# A nanobody against an Alcaligenes HIT family protein

An aspartate in a surface loop was the most distinctive residue of the site on this target, a HIT family protein from Alcaligenes. Both CDR2 and CDR3 of the starting nanobody gathered around it.

Target: MSTHACPLCALKPDQWLWSGSGLQVLAVTDSPFPGYTRVIWQDHVAEMTDLSEEQRQHIMAAVYVVEQTQREQLGVAKINLAQFGNQVPHLHWHIIPRWKNDPFFPDSAWSPAPTRTEEQKQSWASHEQRLLEHVGEYQQALRTALEARFKH

Starting nanobody: QVQLQESGGGLVQPGGSLRLSCAASGRTISTYSASWFRQAPGKEREFVAVAGAYRGTTFYADSVQGRFTVSRDDAKNTVYLQMNSLKPEDTAVYYCAIARFFDGFGEYDYWGQGTQVTVSA

A model of the two together, with the target as the first chain:
């Protein structure tokens, strides 16, 4: 597999939030959802069922650590979990924190953004600012939780 | 369903400038991050620049920092790469790519066909 054909295979160590035990955890830094995080299976594998049962449990354990940390740190209304890969067939999970006033709620992050009033935009702008000030603490808590769960 | 068309490439002398455009059709790209990549003959495709959709994030490869500027005009559904102080090593096919969310290296949903830039020493 050529690294230039799969961008997830080309990940470099300074791009990871955390890495260990065949997993990479990645912050999505330019999105409408502060704290949006991905869990990536390090080897190029396209589907969950290409993994053994033990390997499937392994990646899902990491997904759940991320979800749990988001719930504890970010005051979420909901977590969205998704696995796609139509364009990048390299196994990765999206863990997306959601708030009732986020720019897409109640719609999925991949749907067209709903039209919002100026009041709704201002409510989210204020909330987003507070979340962005806290993302570093969330990420540190996440690294600690991943290290504790997966101990090198 | 989405098509990306690069334009603005060509032959230019060292020290010259070019402005590449990436026009999108079939979908509004205002909620997509847009990146430029390049591939020189015999080399791996490499990241050049990205313009994020949500926070105005821009990042540049070290090799182009200070010389290239990425920008977007969402009203025209177009992304630009202004390339100044061009060098022979900038010779490559330049591609634009868009992703729903930027993560610096991540999943790109759509790619353009590429436009050739040649900097003749």
């Amino acid at each position: 597999m050529s690294t230039h054909a799969c961008p997830l295979c080309a990940l470099k160590p300074d791009q990871w939030l955390w890495s260990g035990s065949g997993l990479q955890v990645l912050a999505v830094t330019d999105s409408p959802f502060p704290g949006y995080t991905r869990v990536i299976w390090q080897d190029h594998v396209a589907e969950m069922t290409d993994l053994s049962e033990e390997q499937r449990q392994h990646i899902m354990a990491a997904v759940y650590v991320v979800e749990q940390t988001q719930r504890e740190q970010l005051g979420v209304a909901k977590i969205n979990l998704a696995q796609f890969g139509n364009q990048v067939p390299h196994l990765h999970w999206h863990i997306i924190p959601r708030w009732k006033n986020d720019p897409f709620f109640p719609d999925s992050a991949w749907s067209p953004a709903p039209t919002r009033t100026e009041e709704q935009k201002q409510s989210w702008a204020s909330h987003e600012q507070r979340l962005l000030e806290h993302v570093g603490e969330y990420q540190q808590a996440l690294r600690t939780a991943l290290e504790a769960r997966f101990k090198h | 369903q989405v098509q990306l068309q690069e334009s603005g490439g060509g032959l230019v002398q060292p020290g010259g400038s070019l402005r590449l455009s990436c026009a999108a059709s079939g979908r509004t790209i205002s909620t997509y991050s847009a990146s430029w990549f390049r591939q020189a003959p015999g080399k791996e495709r490499e990241f050049v620049a990205v313009a994020g959709a949500y926070r105005g994030t821009t990042f540049y490869a070290d090799s182009v920092q200070g010389r290239f500027t990425v920008s977007r005009d969402d009203a025209k559904n177009t992304v630009y790469l202004q390339m100044n102080s061009l060098k022979p090593e900038d010779t490559a096919v330049y591609y634009c790519a868009i992703a729903r969310f930027f993560d610096g290296f991540g999943e790109y949903d759509y790619w353009g066909q590429g436009t050739q830039v040649t900097v003749s020493a």

Numbering runs sequentially along each chain, without an antibody scheme. That aspartate was the target's D30, and all substitutions were made in the binder. Every structure and outcome here came from computational prediction, with nothing measured in an assay.

## 1. G52S, F102I, G104A

In CDR2, G52 grazed the target's D30. In CDR3, F102 packed on that aspartate and shared a backbone hydrogen bond with it, while G104 had no steady partner.

The mutant came out behind the starting design in the prediction and had no reliable pose. Replacing the glycines or adding a β-branched side chain may have strained the loops, but these effects could not be separated.

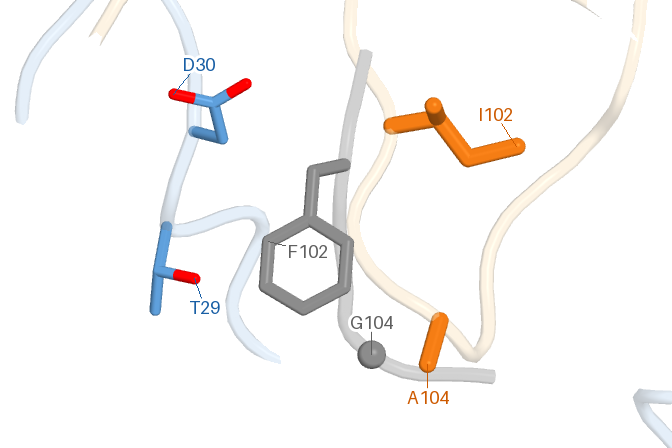
F102I and G104A near target T29 and D30, with old side chains in gray, new ones in orange and target residues in blue. Only one of the repeated predictions is pictured each time, with dashes for its possible hydrogen bonds; the discussion ignores those that don't recur across predictions.

## 2. A99S, F105P, D109L

All three positions lay in CDR3. A99 made no lasting contact, F105 rested on target L11 and Q15, and D109 brushed target Q87.

The prediction put this mutant about level with the start, which was kept. S99 stayed off the target, P105 only skimmed the ring's former partners, and L109 packed on Q87. A loss at one position may have offset a gain at another.

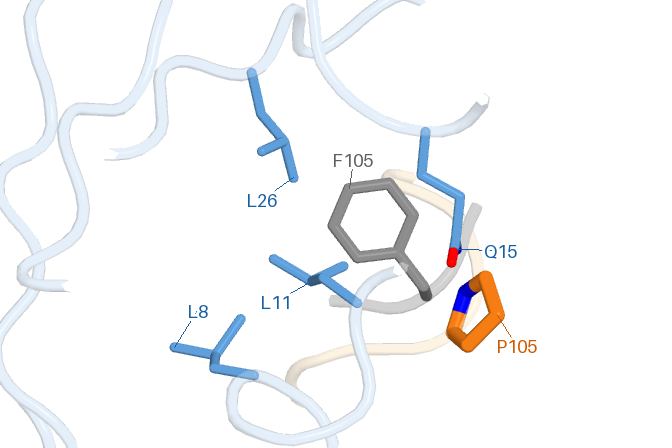
F105P beside target L8, L11, Q15 and L26.

## 3. G104R, F105R, Y108F

The binder's G104 had no steady contact, F105 lay against target L11 and Q15, and Y108 lightly touched target Q87 and V88.

This combination fell behind, and the model could not place it with confidence. Adjacent arginines may have been a poor match for a leucine-rich surface, although no substitution was tested alone.

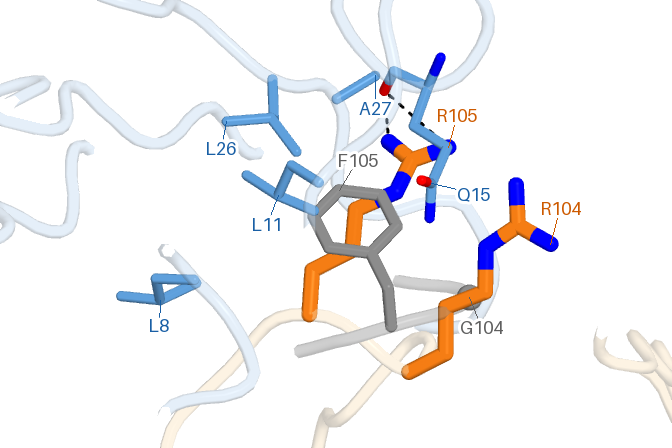
F105R and G104R near target L8, L11, Q15 and L26.

## 4. A53N, T57Y, D103E

In CDR2, A53 grazed the target's D30, and T57 packed against it and hydrogen-bonded to it. In CDR3, D103 lay on target V28 and formed a salt bridge with target R38.

The mutant came out behind, with no dependable pose. Every new side chain was larger, so crowding was a plausible cause, as was losing the threonine's well-placed hydroxyl.

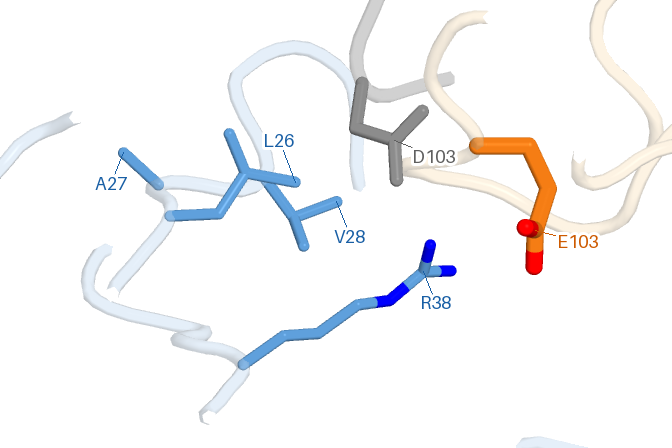
D103E, laid onto the earlier design's pose, near target V28 and R38.

## 5. F102Y

The binder's F102 packed on the target's D30, and their backbones were hydrogen-bonded.

Tyrosine came out ahead in the prediction, and this mutant became the best design so far. Y102 kept the old contacts and added backbone bonding to target T29, while the binder's A53 gained a backbone hydrogen bond to D30. Because the new bonds used the binder's main chain, the hydroxyl probably helped indirectly, by adjusting how the loops sat.

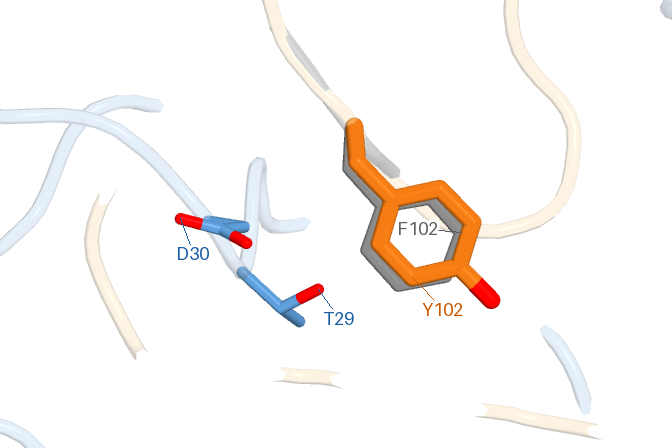
F102Y beside target T29 and D30.

## 6. F101L, E107D, Y108W

In CDR3, F101 nestled among target V28, S31, P32, F33, Y36, A109 and W110. E107 packed on target Q87 and V88 and hydrogen-bonded to H92 and the Q87 backbone. Y108 just reached Q87.

The mutant finished behind the best design so far. L101 retained only W110, D107 kept its packing on Q87 without the hydrogen bonds, and W108 found no steady partner. The binder's Y102 also lost its backbone pairing with target T29. Leucine likely underfilled the aromatic pocket, and aspartate may have been too short to reach the histidine.

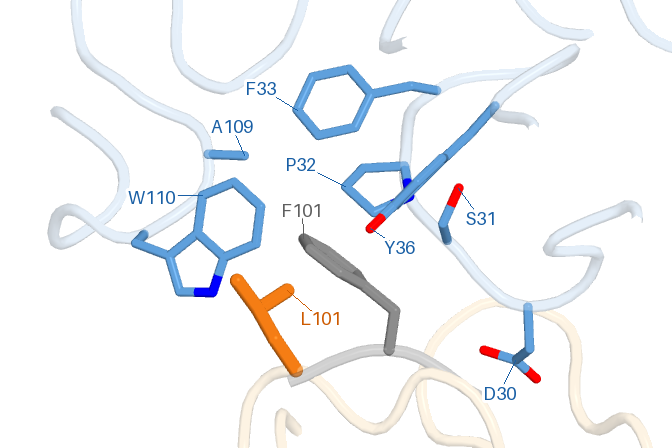
F101L among target S31, P32, F33, Y36, A109 and W110.

## 7. R55N

R55, in CDR2, hydrogen-bonded to target D30 through its own backbone and also to the backbone of target S31. It packed on target D30, E128 and L132 and formed a salt bridge with E128.

This single substitution came out far behind in the prediction, leaving no trustworthy pose. Short, neutral asparagine presumably could not span the gap from the target's loop to its helix or complement the glutamate.

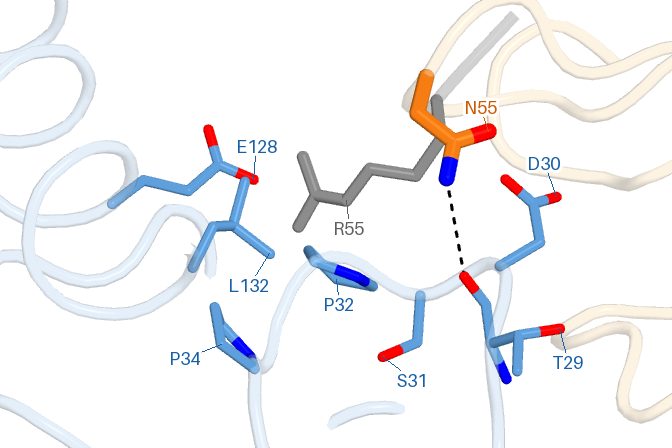
R55N near target D30, S31, E128 and L132.

## 8. D103G

The binder's D103 packed on target V28 and paired its charge with target R38.

With glycine there, the mutant fell behind and could not be positioned reliably. In this version of CDR3, the salt bridge may have helped hold the loop in place.

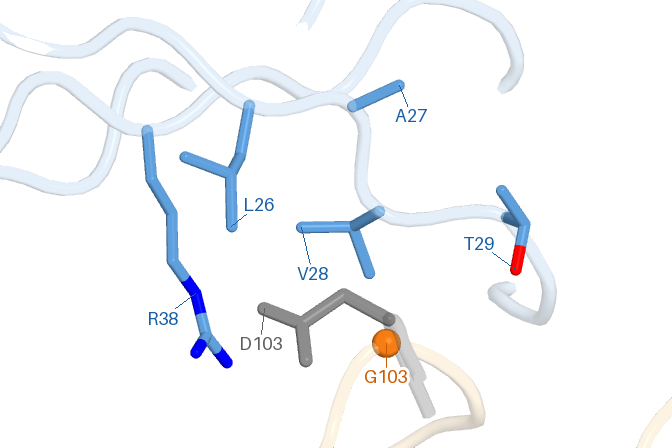
D103G, laid onto the earlier design's pose, near target V28 and R38.

## 9. F101Y, D103G, D109R

The binder's F101 filled the pocket around target F33, Y36 and W110, and D103 formed the salt bridge to target R38. The binder's D109 made a backbone hydrogen bond to target Q87.

The prediction placed this mutant ahead, and all three substitutions were carried forward. Y101 kept the pocket contacts except V28 and added a hydrogen bond to the backbone of target A109. G103 and R109 touched the target only lightly, while the binder's F105 gained packing on target L8, R38 and V88. Some contacts went, including the backbone pairing of binder Y102 with target T29.

D103G had come out behind alone, so its effect depended on its companions. Glycine may have let the loop resettle once tyrosine anchored it, but no single substitution could be credited.

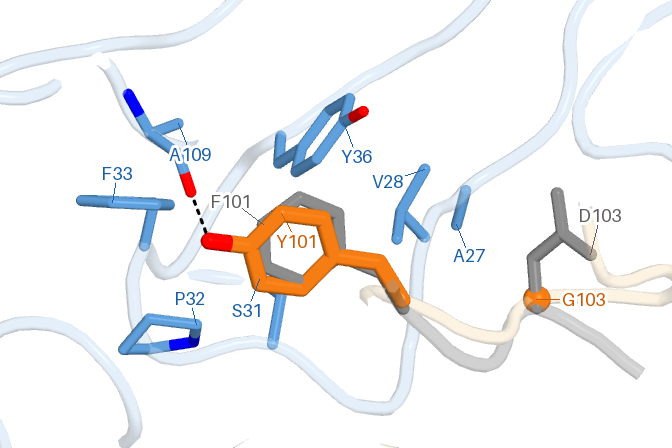
F101Y and D103G near target V28, P32, F33, Y36 and A109.

## 10. G103P, G104Y, F105R

In the best design so far, G103 skimmed target L26 through T29 and R38, and the G104 backbone hydrogen-bonded to target Q15. F105 packed on target P7, L8, L26, R38 and V88.

The mutant came out behind. P103 only grazed R38, Y104 packed on Q15 without the hydrogen bond, and R105 merely brushed P7. In CDR2, R55 and T57 lost their hydrogen bonds to target D30. Stiffening the turn while putting a charge on a largely hydrophobic patch probably shifted the binder.

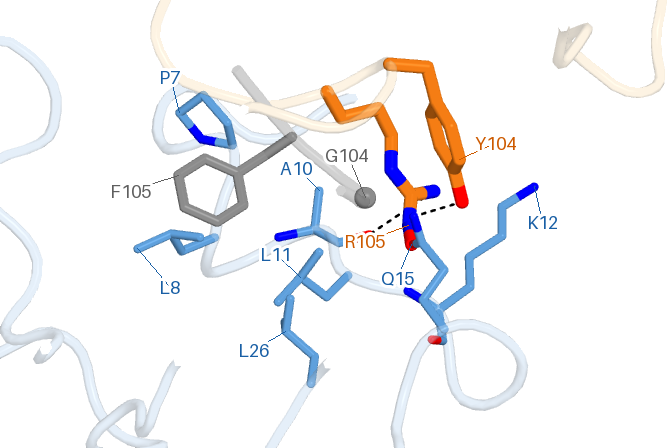
F105R and G104Y near target P7, L8, L11, Q15 and L26.

## 11. Y54R, R55E, Y102K

The backbones of binder Y54, R55 and Y102 all hydrogen-bonded to the target's D30. Y54 also packed on target D30 through P32, and R55 held its salt bridge to target E128.

This mutant landed far behind, with no credible pose. E55 would have faced an acidic neighborhood, a likely source of repulsion consistent with R55N, though the other substitutions could have contributed.

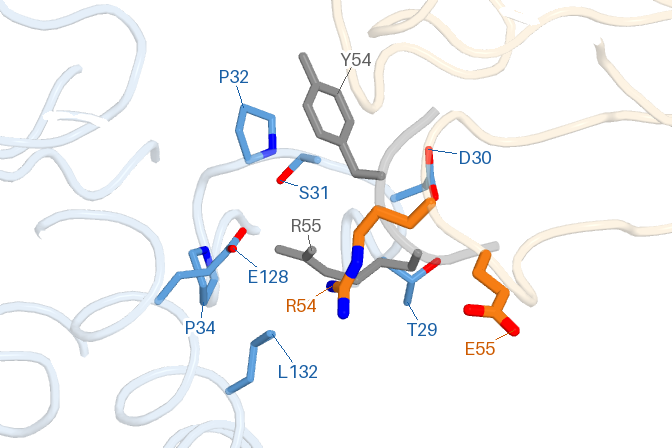
R55E and Y54R, laid onto the earlier design's pose, near target D30, S31, P32 and E128.

## 12. A99G

A99, near the base of CDR3, had no steady contact with the target.

Removing its methyl group put the mutant far behind in the prediction. G99 made no contact either, but the binder's Y101 lost its packing on target S31, P32 and F33. New contacts from binder R100 and Y102 evidently did not compensate. Alanine probably supported the loop shape that seated Y101.

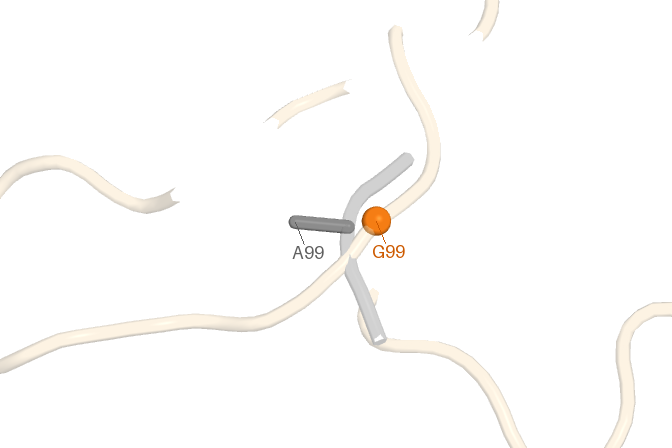
A99G, with no target residue close enough to be drawn.

## 13. S33A, F59A, R100K

The binder's S33, in CDR1, hydrogen-bonded to target D30, while F59 in CDR2 had no steady partner. In CDR3, R100 packed on target F104 and W110 and bonded to the backbones of target W110 and S111.

The mutant came out ahead and became the best design so far. Neither new alanine made a lasting contact. K100 packed on W110 and hydrogen-bonded to the backbones of target A109 and S111, and the binder's Y102 regained its backbone pairing with target T29. Lysine's compact charged tip may have suited those backbone carbonyls, but its contribution was not isolated.

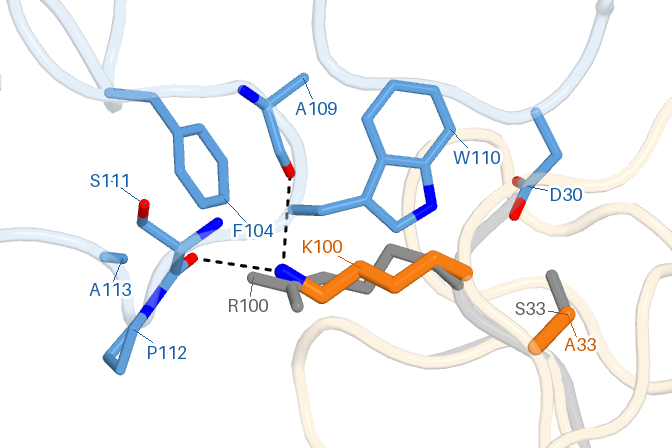
R100K and S33A near target D30, F104, A109, W110 and S111.

## 14. A99G

The binder's A99, now next to K100, still had no steady target partner.

The prediction again left glycine far behind. G99 stayed off the target, and although binder R55 and Y108 gained hydrogen bonds, R55 lost its bond to target D30, K100 its bond to target S111, and Y101 its packing on target S31. The repeat supported an indirect role in shaping CDR3. Serine had been tolerated in mutant 2, so a small side chain may have been enough.

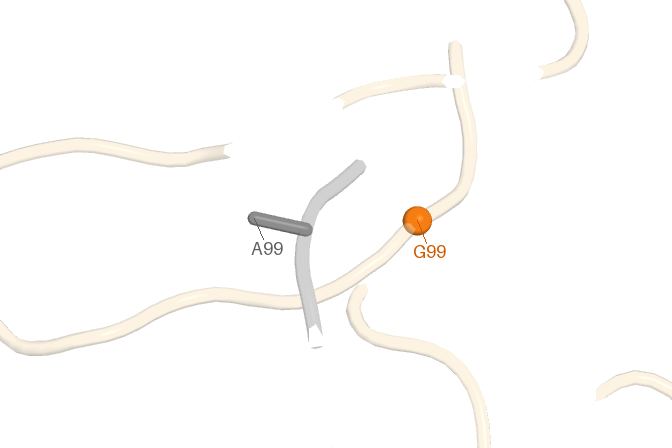
A99G in the K100 background, with no target residue near enough to be drawn.

## 15. Y54F, G56A, Y102R

In CDR2, Y54 packed on target D30 through P32 and made a backbone hydrogen bond to D30, which G56 lightly touched. Y102 paired its backbone with those of target T29 and D30.

The mutant came out far behind. F54 kept the tyrosine's contacts, A56 had no steady partner, and R102 retained the D30 bond but lost T29. The binder's Y101 gained a backbone bond to target R38. These modest changes did not explain so large a drop.

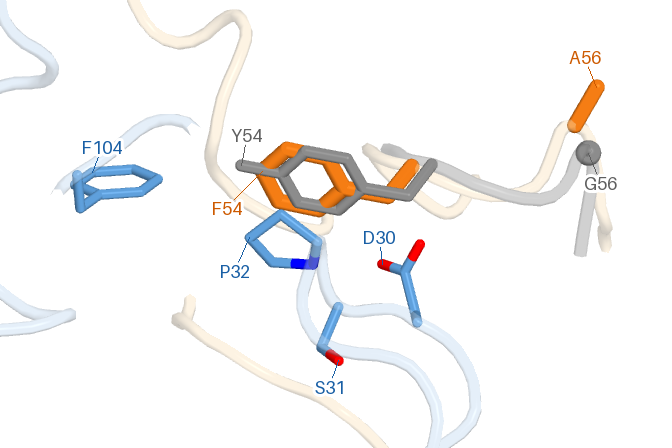
Y54F and G56A near target D30, S31, P32 and F104.

## 16. G56D, G103L, E107A

The binder's G56 grazed target D30, and G103 skimmed target L26 through T29 and R38. E107 packed on target Q87 and V88 and hydrogen-bonded to target H92.

In the prediction, this set trailed far behind. D56 made no steady contact, L103 packed on V28 and R38, and A107 kept only V88. Binder K100 lost its bond to target S111, and Y102 its pairing with target T29. Losing the histidine bond, placing an acid near D30 and crowding the CDR3 turn were all plausible causes.

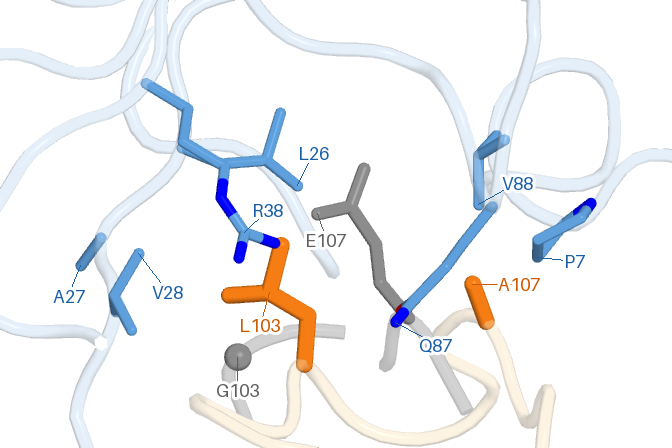
G103L and E107A near target V28, R38, Q87 and V88.

## 17. Y101H, Y102W, R109G

The binder's Y101 occupied the aromatic pocket and hydrogen-bonded to the backbone of target A109. Y102 paired with target T29 and D30, and the binder's R109 brushed target Q87.

The mutant ended far behind, and its pose was uncertain. Histidine may have been too small and polar for the pocket, or tryptophan too bulky beside it.

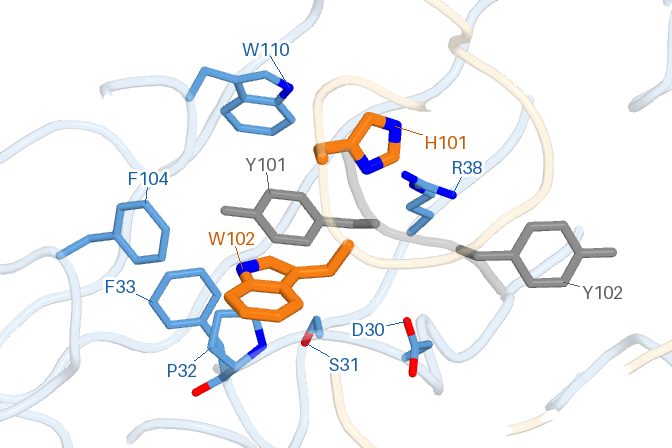
Y101H and Y102W, laid onto the earlier design's pose, near target D30, P32, F33, R38 and W110.

## 18. Y101P

The binder's Y101 packed on target S31, P32, F33, Y36, A109 and W110 and hydrogen-bonded to the A109 backbone.

Proline came out far behind, with no convincing pose. It removed the aromatic ring and hydroxyl while restricting the backbone, which probably both emptied the pocket and distorted CDR3.

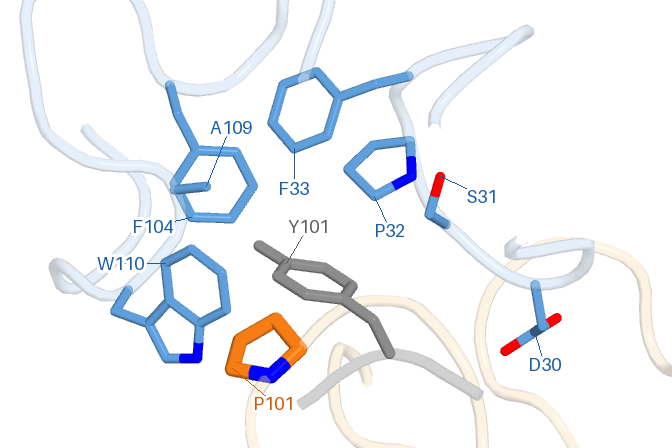
Y101P, laid onto the earlier design's pose, near target P32, F33, A109 and W110.

## The best design

Mutant 13 was the best overall. It carried S33A, F59A, R100K, F101Y, F102Y, D103G and D109R, and came out far ahead of the start, with a confidently predicted interface.

Final nanobody: QVQLQESGGGLVQPGGSLRLSCAASGRTISTYAASWFRQAPGKEREFVAVAGAYRGTTAYADSVQGRFTVSRDDAKNTVYLQMNSLKPEDTAVYYCAIAKYYGGFGEYRYWGQGTQVTVSA

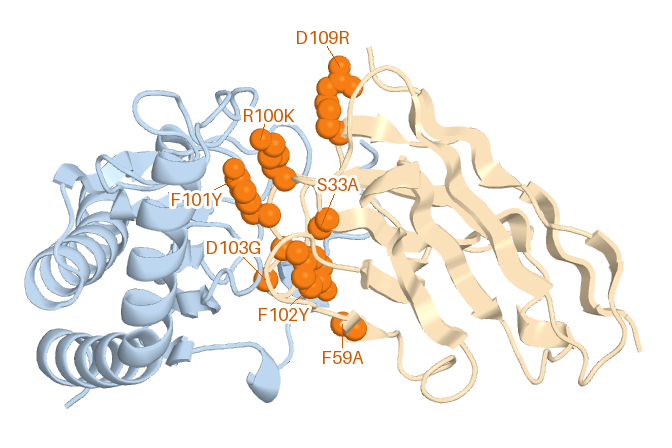
The whole final complex, with the target in pale blue, the binder in pale orange and side chains that differ from the start as orange spheres.

## What this target wants from a binder

The predictions favored surrounding the target's D30 with hydrogen bonds, from the binder's backbone at 53, 54, 55 and 102 and from T57. Tyrosine was preferred to phenylalanine at 102. At 55, they favored arginine, which was long enough and positively charged to pair with target E128.

In CDR3, they favored a large aromatic residue at 101 for the pocket lined by target P32, F33, Y36 and W110, with tyrosine also bonding to the backbone of target A109. The best design added lysine at 100 for the neighboring target backbone, phenylalanine at 105 for the patch around target L8 and L26, and glutamate at 107 to reach target H92. The evidence for these three came only from combined substitutions. Glycine at 103 was favored only together with Y101 and R109.

The clearest things to avoid, by prediction, were asparagine at 55, proline at 101 and glycine at 99, a position that mattered without steadily touching the target. Combinations that put an acid at 55, a smaller residue at 101 or 107, or arginine at 105 also came out behind, as did all those that replaced the binder's glycine at 52, 56 or 104.